# Design review: a nanobody against PhoP

An arginine projecting from a helix is the most distinctive residue of this site on the transcriptional regulatory protein PhoP. Around it lie aliphatic side chains, a second helix and the adjoining loops. Every complex described here is a computed model, and every binding outcome is a prediction drawn from those models.

Target sequence: MPRSDEMSALFSAPPVPQAPLPLRGLTILAVEDSRFTSDALRLMCQRSGARLRRAESLAAAVSHLRLYRPDVAIVDLGLPDGRGEDLIRSLSVAGGPVVFGTSGDAGGGRASLAAGAAGFLEKPLPDLQGFQAAILSHLSDRHLRARPFHAGITPDPLALRDDLRMAEAALARPGAPTRDWLRGFLSGLALQAHDPALAAVSEAVGRGQSGSGIGAVLRDRIGRTEAFRAAG

Starting nanobody: EVQLVESGGRLVRTGGSLRLSCAASGLTLSSYMTSWFRQAPGKEREVVADILYSPAITWHADFVKGRFTISRDNAKNTVYLQMNSLKPEDTAVYYCARASWRGGEPYDHWGQGTQVTVSS

In silico complex, binder last:
Amino acid sequence: MPRSDEMSALFSAPPVPQAPLPLRGLTILAVEDSRFTSDALRLMCQRSGARLRRAESLAAAVSHLRLYRPDVAIVDLGLPDGRGEDLIRSLSVAGGPVVFGTSGDAGGGRASLAAGAAGFLEKPLPDLQGFQAAILSHLSDRHLRARPFHAGITPDPLALRDDLRMAEAALARPGAPTRDWLRGFLSGLALQAHDPALAAVSEAVGRGQSGSGIGAVLRDRIGRTEAFRAAG
Amino acid sequence: EVQLVESGGRLVRTGGSLRLSCAASGLTLSSYMTSWFRQAPGKEREVVADILYSPAITWHADFVKGRFTISRDNAKNTVYLQMNSLKPEDTAVYYCARASWRGGEPYDHWGQGTQVTVSS
């Protein structure tokens, strides 16, 4: 049995099967009346860590938007009660979600972008990696175009703590798939928290490095989020 | 300065009609979802109707469907609630609110409210 320091730094555990990496913490509203497409989105969101909410019509989408702000909206252009382009146009405002159109029809991408969507997901939907990349790329563009990333943004300490604990648990399960997942996850956290030490940990994990230093950084940040909450 | 001002609330008889207005200053409404809410004495605030940005995509609560109609006049920067076939149960303070998604809350501006009273 390797020593606990070496085991805690090793990245070869069985995958955390329900800990999807790159979209953790995002809420995605899918406006789509097709059960086939909705089931595909549900699976991809489960594997990406995103929370999926589903509306089967424009009217249902309005009901969701009254209750919460999604981070991402994926809007089918053909809906039973109207045109998805009209919803895309309504959501493509400052402070709104990142909006994607989706369609199986020729010209759907052009129509979506003309309505103000950030991007387009052609049907049939891309594979898991393509789905994740499409969403992440437009989330970064939006932040870069709008404001300096660090200004006026404060992470939710409880959400950050839970994310850091998930990363700590993943460190105990070494292996190439867990390593790739954890690198992406930590990179996202480092960006959100403006934390260069987490960014360095992400790079070290990506190089296959191990050691008590990586775990210690995570445990220190977990402790800071608890002390921050207590001090608040 | 961003401001929403409701007007048009008054006393009306059962079966009567009334039009409420929500006028915006310091912003345009045409790029945002606008909603009407109401709050009766001793009850929680409830949504009555929504109108989205460019095409008049609208939603109405079941308890007002067929009687109330939300609409918008972009030239006047004003959202309306046309209230027909009024009932005593419609007695409430009516508020308009704009959704801009700032700060993680869907609604960032609320009017002061206008009183609607429906007598028997």
């Amino acid at each position: 049995m390797p020593r606990s320091d070496e085991m805690s730094a090793l990245f070869s555990a069985p995958p955390v099967p329900q800990a999807p990496l790159p979209l953790r913490g995002l809420t995605i509203l899918a406006v789509e009346d097709s059960r086939f497409t909705s089931d595909a989105l549900r699976l991809m969101c489960q594997r990406s860590g995103a929370r999926l909410r589903r509306a089967e019509s424009l009217a249902a989408a309005v009901s969701h938007l009254r209750l919460y702000r999604p981070d991402v909206a994926i809007v089918d252009l053909g809906l039973p009660d109207g045109r998805g382009e009209d919803l895309i146009r309504s959501l493509s405002v400052a402070g709104g979600p990142v909006v994607f159109g989706t369609s199986g029809d020729a010209g759907g991408g052009r129509a979506s972008l003309a309505a103000g969507a950030a991007g387009f997901l052609e049907k049939p939907l891309p594979d898991l990696q393509g789905f994740q990349a499409a969403i992440l790329s437009h989330l970064s563009d939006r932040h870069l175009r709008a404001r300096p990333f660090h200004a006026g943004i404060t992470p939710d300490p409880l959400a950050l703590r839970d994310d850091l604990r998930m990363a700590e648990a993943a460190l105990a399960r070494p292996g190439a798939p867990t390593r790739d997942w954890l690198r992406g996850f930590l990179s996202g956290l480092a960006l959100q928290a403006h934390d260069p030490a987490l960014a360095a940990v992400s790079e070290a994990v990506g190089r296959g490095q191990s050691g008590s230093g990586i775990g210690a950084v995570l445990r220190d940040r977990i402790g800071r989020t608890e002390a921050f909450r207590a001090a608040g | 300065e961003v401001q929403l001002v409701e007007s048009g609330g008054r006393l009306v008889r059962t079966g009567g009609s009334l039009r409420l207005s929500c006028a915006a200053s310091g912003l345009t409404l045409s790029s945002y979802m606008t909603s009407w809410f109401r709050q009766a004495p001793g009850k929680e605030r409830e949504v009555v109707a929504d109108i989205l940005y460019s095409p008049a995509i609208t939603w109405h609560a079941d308890f007002v469907k067929g009687r109330f109609t939300i609409s918008r006049d972009n030239a006047k920067n004003t959202v309306y609630l046309q209230m027909n076939s009024l009932k005593p149960e419609d007695t409430a303070v009516y508020y308009c609110a704009r959704a801009s998604w700032r700060g993680g809350e869907p609604y960032d501006h609320w009017g002061q409210g206008t009183q609607v009273t429906v007598s028997s």

Numbering runs sequentially along each chain, without an antibody scheme. In the starting model that arginine, target R66, forms a salt bridge with binder D50 and lies against binder M33, V47, W59 and Y107. Each mutant is built on and compared with the reference, meaning the best design so far.

## CDR1 and CDR2 near target S90

S31L, in CDR1, comes out behind the starting reference in the prediction. The serine only grazes target S90 and V93, and with leucine the nanobody cannot be placed reliably. This edge of the interface may suit a small polar residue better than a branched hydrophobic one.

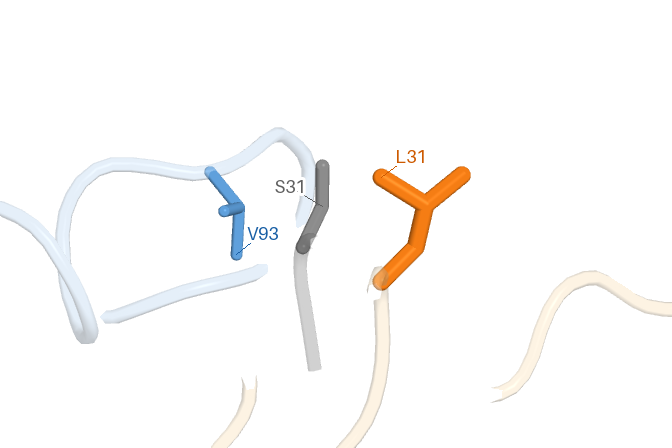
S31L is shown beside target V93, with the old side chain in gray, the new one in orange and the target in blue. Only one of the repeated predictions is pictured each time, with dashes for its possible hydrogen bonds; the text goes by what most predictions agree on, which may be fewer bonds.

The prediction puts L52V, in CDR2, behind the reference. Leucine rests against target V62 and S90, spanning the two helices, while the valine mutant has no dependable pose. Valine is a carbon shorter and probably lacks the reach.

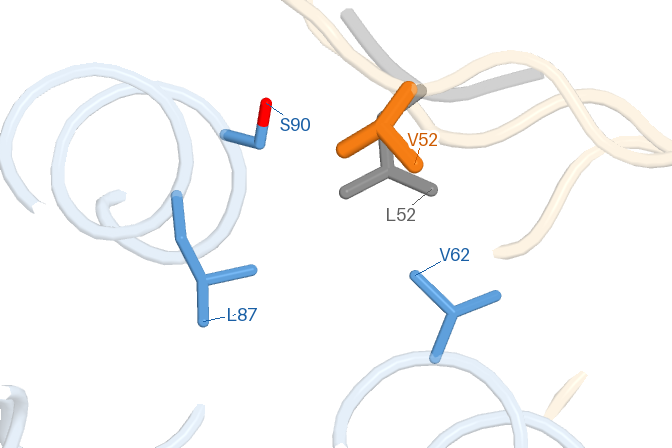
L52V is shown with target V62, L87 and S90.

S31M comes out behind in the prediction. The serine's light contact with target S90 and V93 gives way to an uncertain placement of the binder. Since flexible methionine falls behind as leucine does, bulk or lost polarity is a likelier cause than branching.

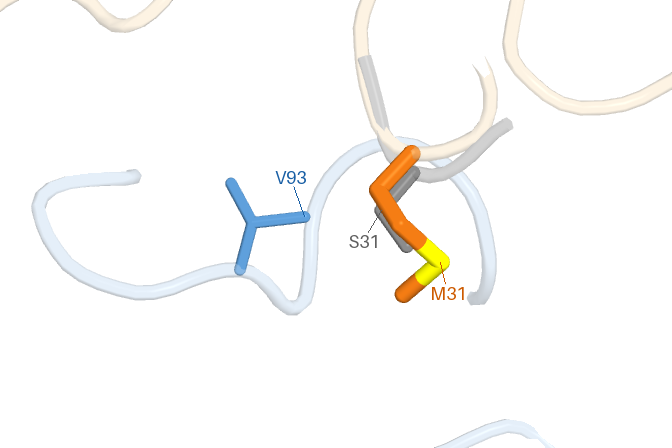
S31M is shown beside target V93.

With Y53L, in CDR2, the mutant falls behind in the prediction. Tyrosine lies against target R89 and S90 and makes a backbone hydrogen bond to S90; leucine yields no trustworthy complex. That bond needs no particular side chain, so the missing ring or hydroxyl may be responsible.

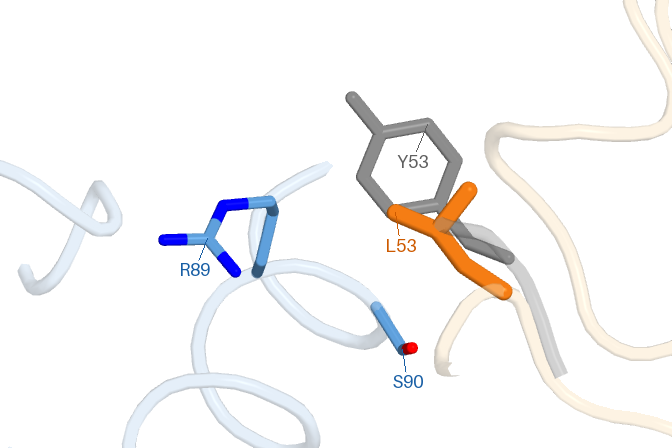
Y53L is shown with target R89 and S90.

## The CDR3 loop

R102G comes out ahead in the prediction and becomes the reference. Neither residue keeps a contact with the target, but binder P106 gains a backbone hydrogen bond to target R69, and binder I57 and W59 settle against target V62 and S63, respectively. Glycine may let the loop bend more favorably, and shedding a positive charge may help near an arginine-rich surface.

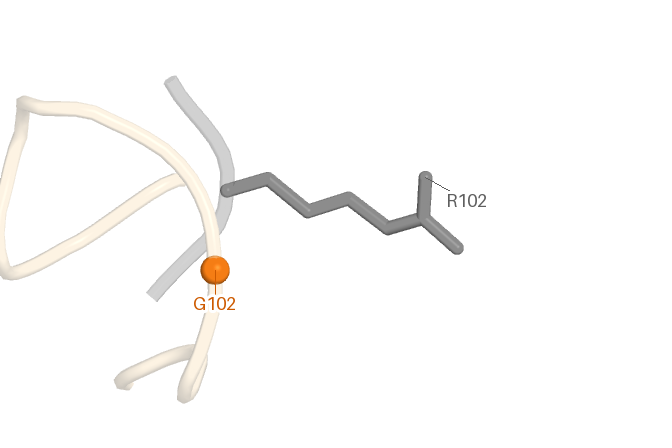
R102G is shown with the old binder laid onto the new pose and no target residue close enough to draw.

G104E lands behind this new reference in the prediction and is not kept. Position 104 has no lasting target contact before or after, yet the pose shifts. Binder Y53 meets target R89 and binder S54 meets target D86, while binder I57 leaves target V62. The cost seems indirect, perhaps arising from a change in loop shape.

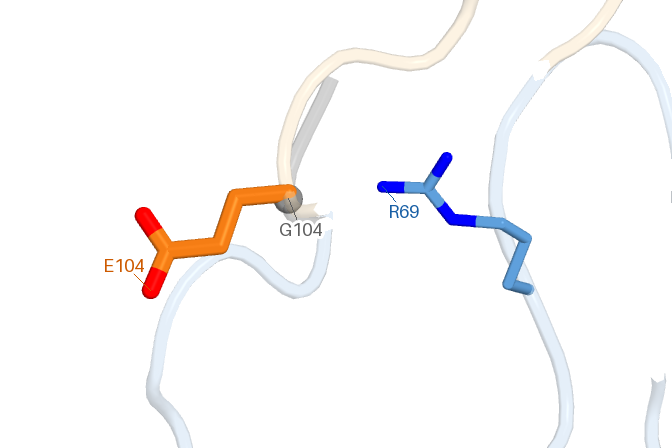
G104E is shown with target R69, the old binder laid onto the new pose.

## The face toward target R66 and the flanking loops

D50Q, in CDR2, comes out far behind in the prediction. Aspartate sits against target V62 and R66 and pairs with the arginine's positive charge, whereas the glutamine mutant cannot be docked with confidence. Glutamine can form hydrogen bonds but is neutral and longer, which points to the lost salt bridge as the likely cause.

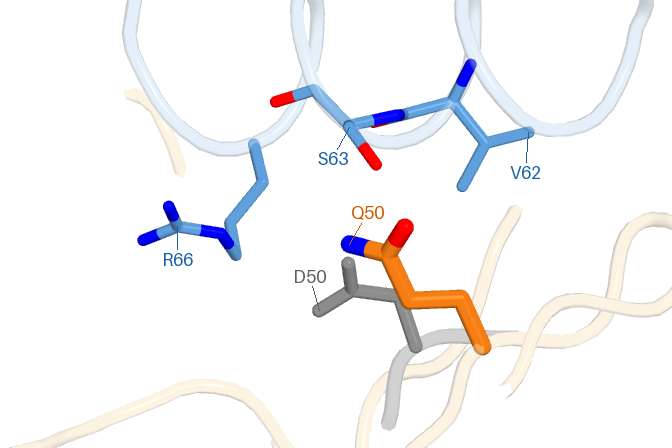
D50Q is shown with target V62, S63 and R66.

S30R, in CDR1, trails the reference in the prediction. Neither serine nor arginine engages the target consistently, so the contacts do not explain the result.

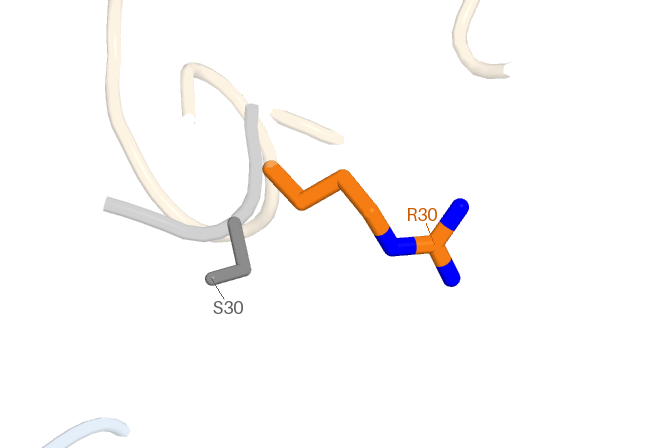
S30R is shown with no target residue near enough to draw.

The prediction places S35R, also in CDR1, behind the reference. Serine makes no regular target contact, while arginine brings its positive charge close to target R66 and R173 in a different pose. Repulsion between like charges is a plausible reason.

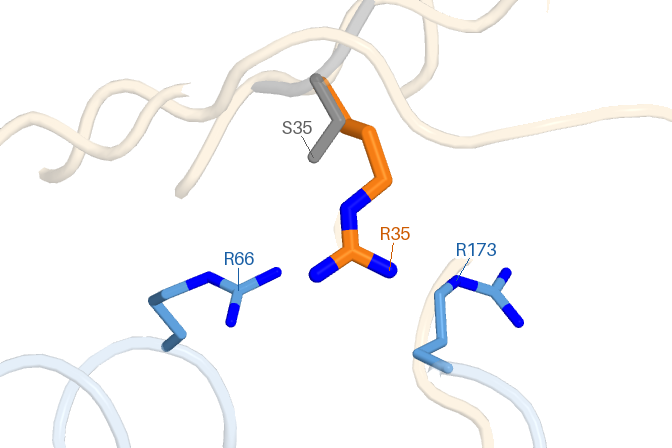
S35R is shown with target R66 and R173, the old binder laid onto the new pose.

S100Y, in CDR3, leaves the mutant far behind in the prediction. Serine makes a backbone hydrogen bond to target R69, but tyrosine finds no stable partner, and binder P106 also loses its bond to R69. A new hydrogen bond from binder W101 to the backbone of target L65 does not appear to compensate. The large ring probably disturbs the loop shape that accommodates R69.

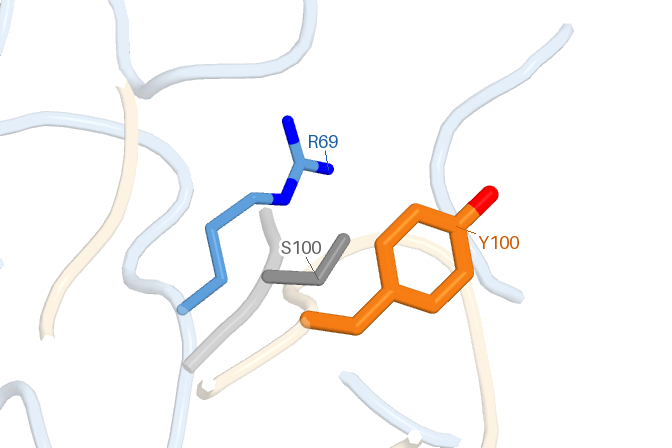
S100Y is shown with target R69.

## Along CDR2

A56S comes out ahead in the prediction and joins R102G in the reference. Neither alanine nor serine holds a target contact, though binder E105, over in CDR3, gains a backbone hydrogen bond to target R69. The added hydroxyl may favor a useful CDR2 conformation, but the contacts show no direct link.

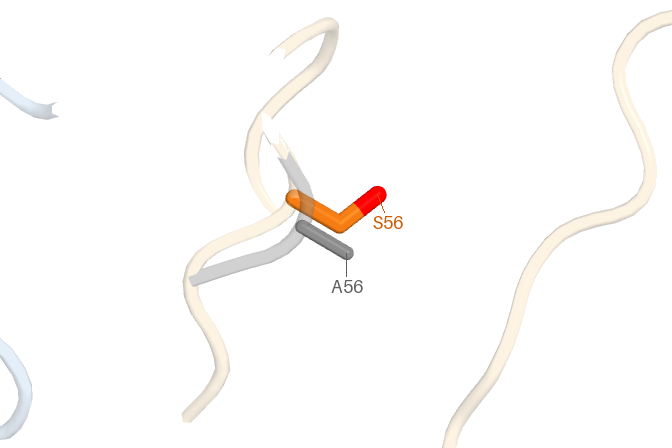
A56S is shown with no target residue close enough to draw.

With T58Q, the mutant drops far behind in the prediction. Both residues merely brush target A59. Elsewhere, binder Y32 loses its hydrogen bond to the backbone of target L65, binder W101 trades target P97 for L65, and binder Y53 gains contact with target R89. Beta-branched threonine may brace the strand carrying binder I57 and W59, though its own contact does not explain so large an effect.

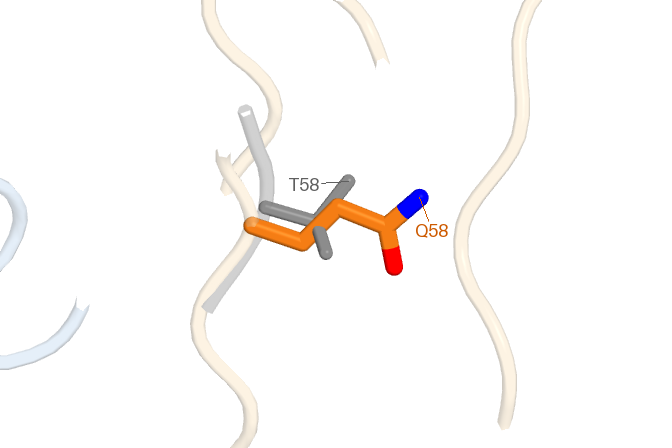
T58Q is shown without target residues, none being close enough to draw.

Y53F comes out far behind in the prediction. In this reference the tyrosine only skims target S90, yet removing its hydroxyl leaves no reliable pose. Leucine and phenylalanine both lack that group, which suggests that the polar tip matters, although the contacts reveal no partner for it.

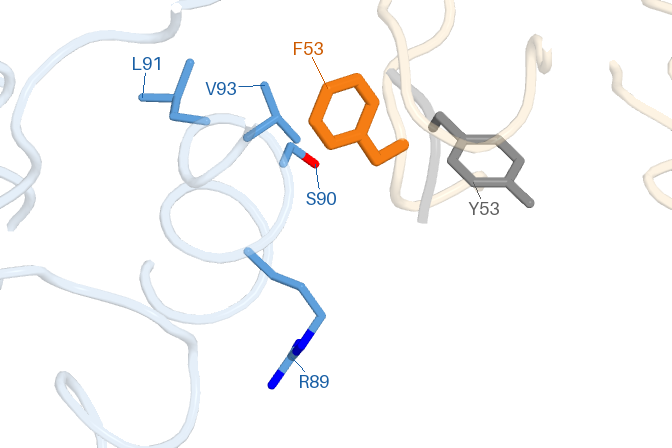
Y53F is shown with target R89, S90, L91 and V93.

## Target R69 and the neighboring helix

G104E, made on the reference that carries A56S, comes out ahead in the prediction and is kept. Glycine and glutamate both touch target R69 only lightly. Attraction between opposite charges could contribute, but no salt bridge appears. The same edit falls behind without A56S, so any benefit seems to depend on the background.

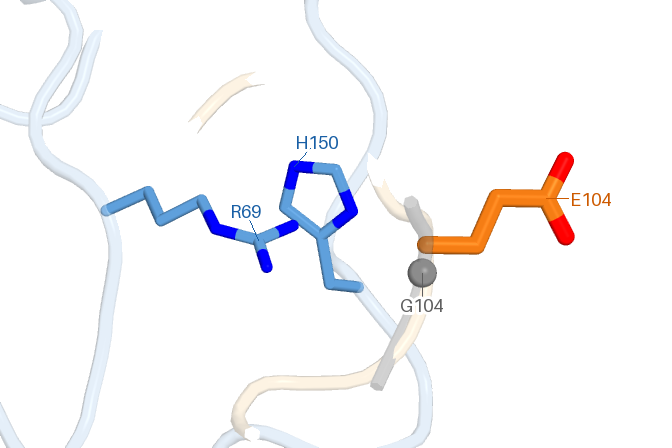
G104E is shown with target R69 and H150.

On this updated reference, L52V falls far behind in the prediction. Leucine here nestles against target L65 as well as V62 and S90, and valine again gives no dependable placement. The larger penalty would fit a more enclosed leucine whose shortening leaves a gap.

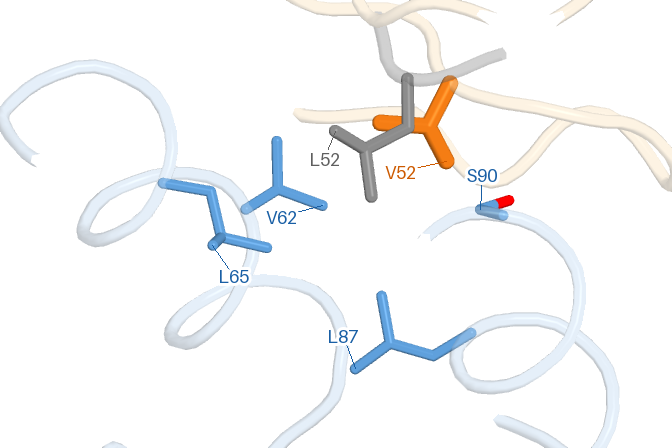
L52V is shown with target V62, L65, L87 and S90.

## The interface as a whole

The best design carries A56S, R102G and G104E. It comes out far ahead of the start in the prediction, and its interface is modelled with moderate confidence.

Final nanobody: EVQLVESGGRLVRTGGSLRLSCAASGLTLSSYMTSWFRQAPGKEREVVADILYSPSITWHADFVKGRFTISRDNAKNTVYLQMNSLKPEDTAVYYCARASWGGEEPYDHWGQGTQVTVSS

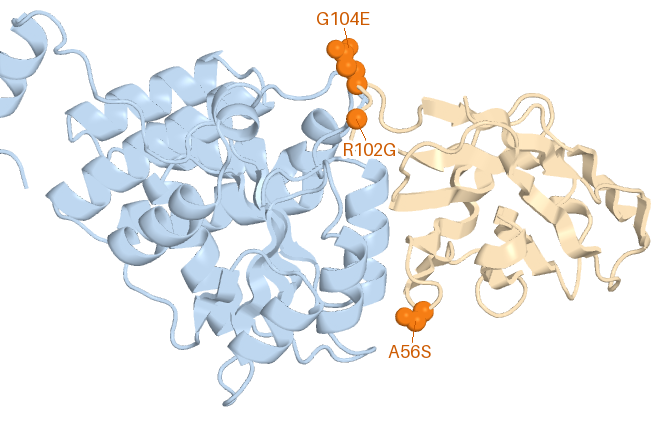
The final complex is shown with the target in pale blue, the binder in pale orange and the side chains that differ from the start as orange spheres.

The predictions favor a binder that meets target R66 with a carboxylate at position 50, surrounded by the nonpolar and aromatic surfaces of binder M33, V47 and Y107. They favor leucine's reach at position 52 across target V62, L65 and S90. Binder I57 and W59 extend the cover around target V62, binder Y32 bonds to the backbone of target L65, and binder W101 lies against target R69, L91 and G95 through P97, although no mutant tests these positions.

Target R69 is held by the CDR3 backbone at S100, G103, E105 and P106. Here the predictions prefer a small residue at 100, glycine over arginine at 102, and glutamate at 104 when serine occupies 56. Binder Y53 and T58 are also favored despite their slight contacts. The changes to avoid are neutralizing binder D50, shortening L52, placing bulky side chains at 31 or 100, and adding arginine at 30 or 35.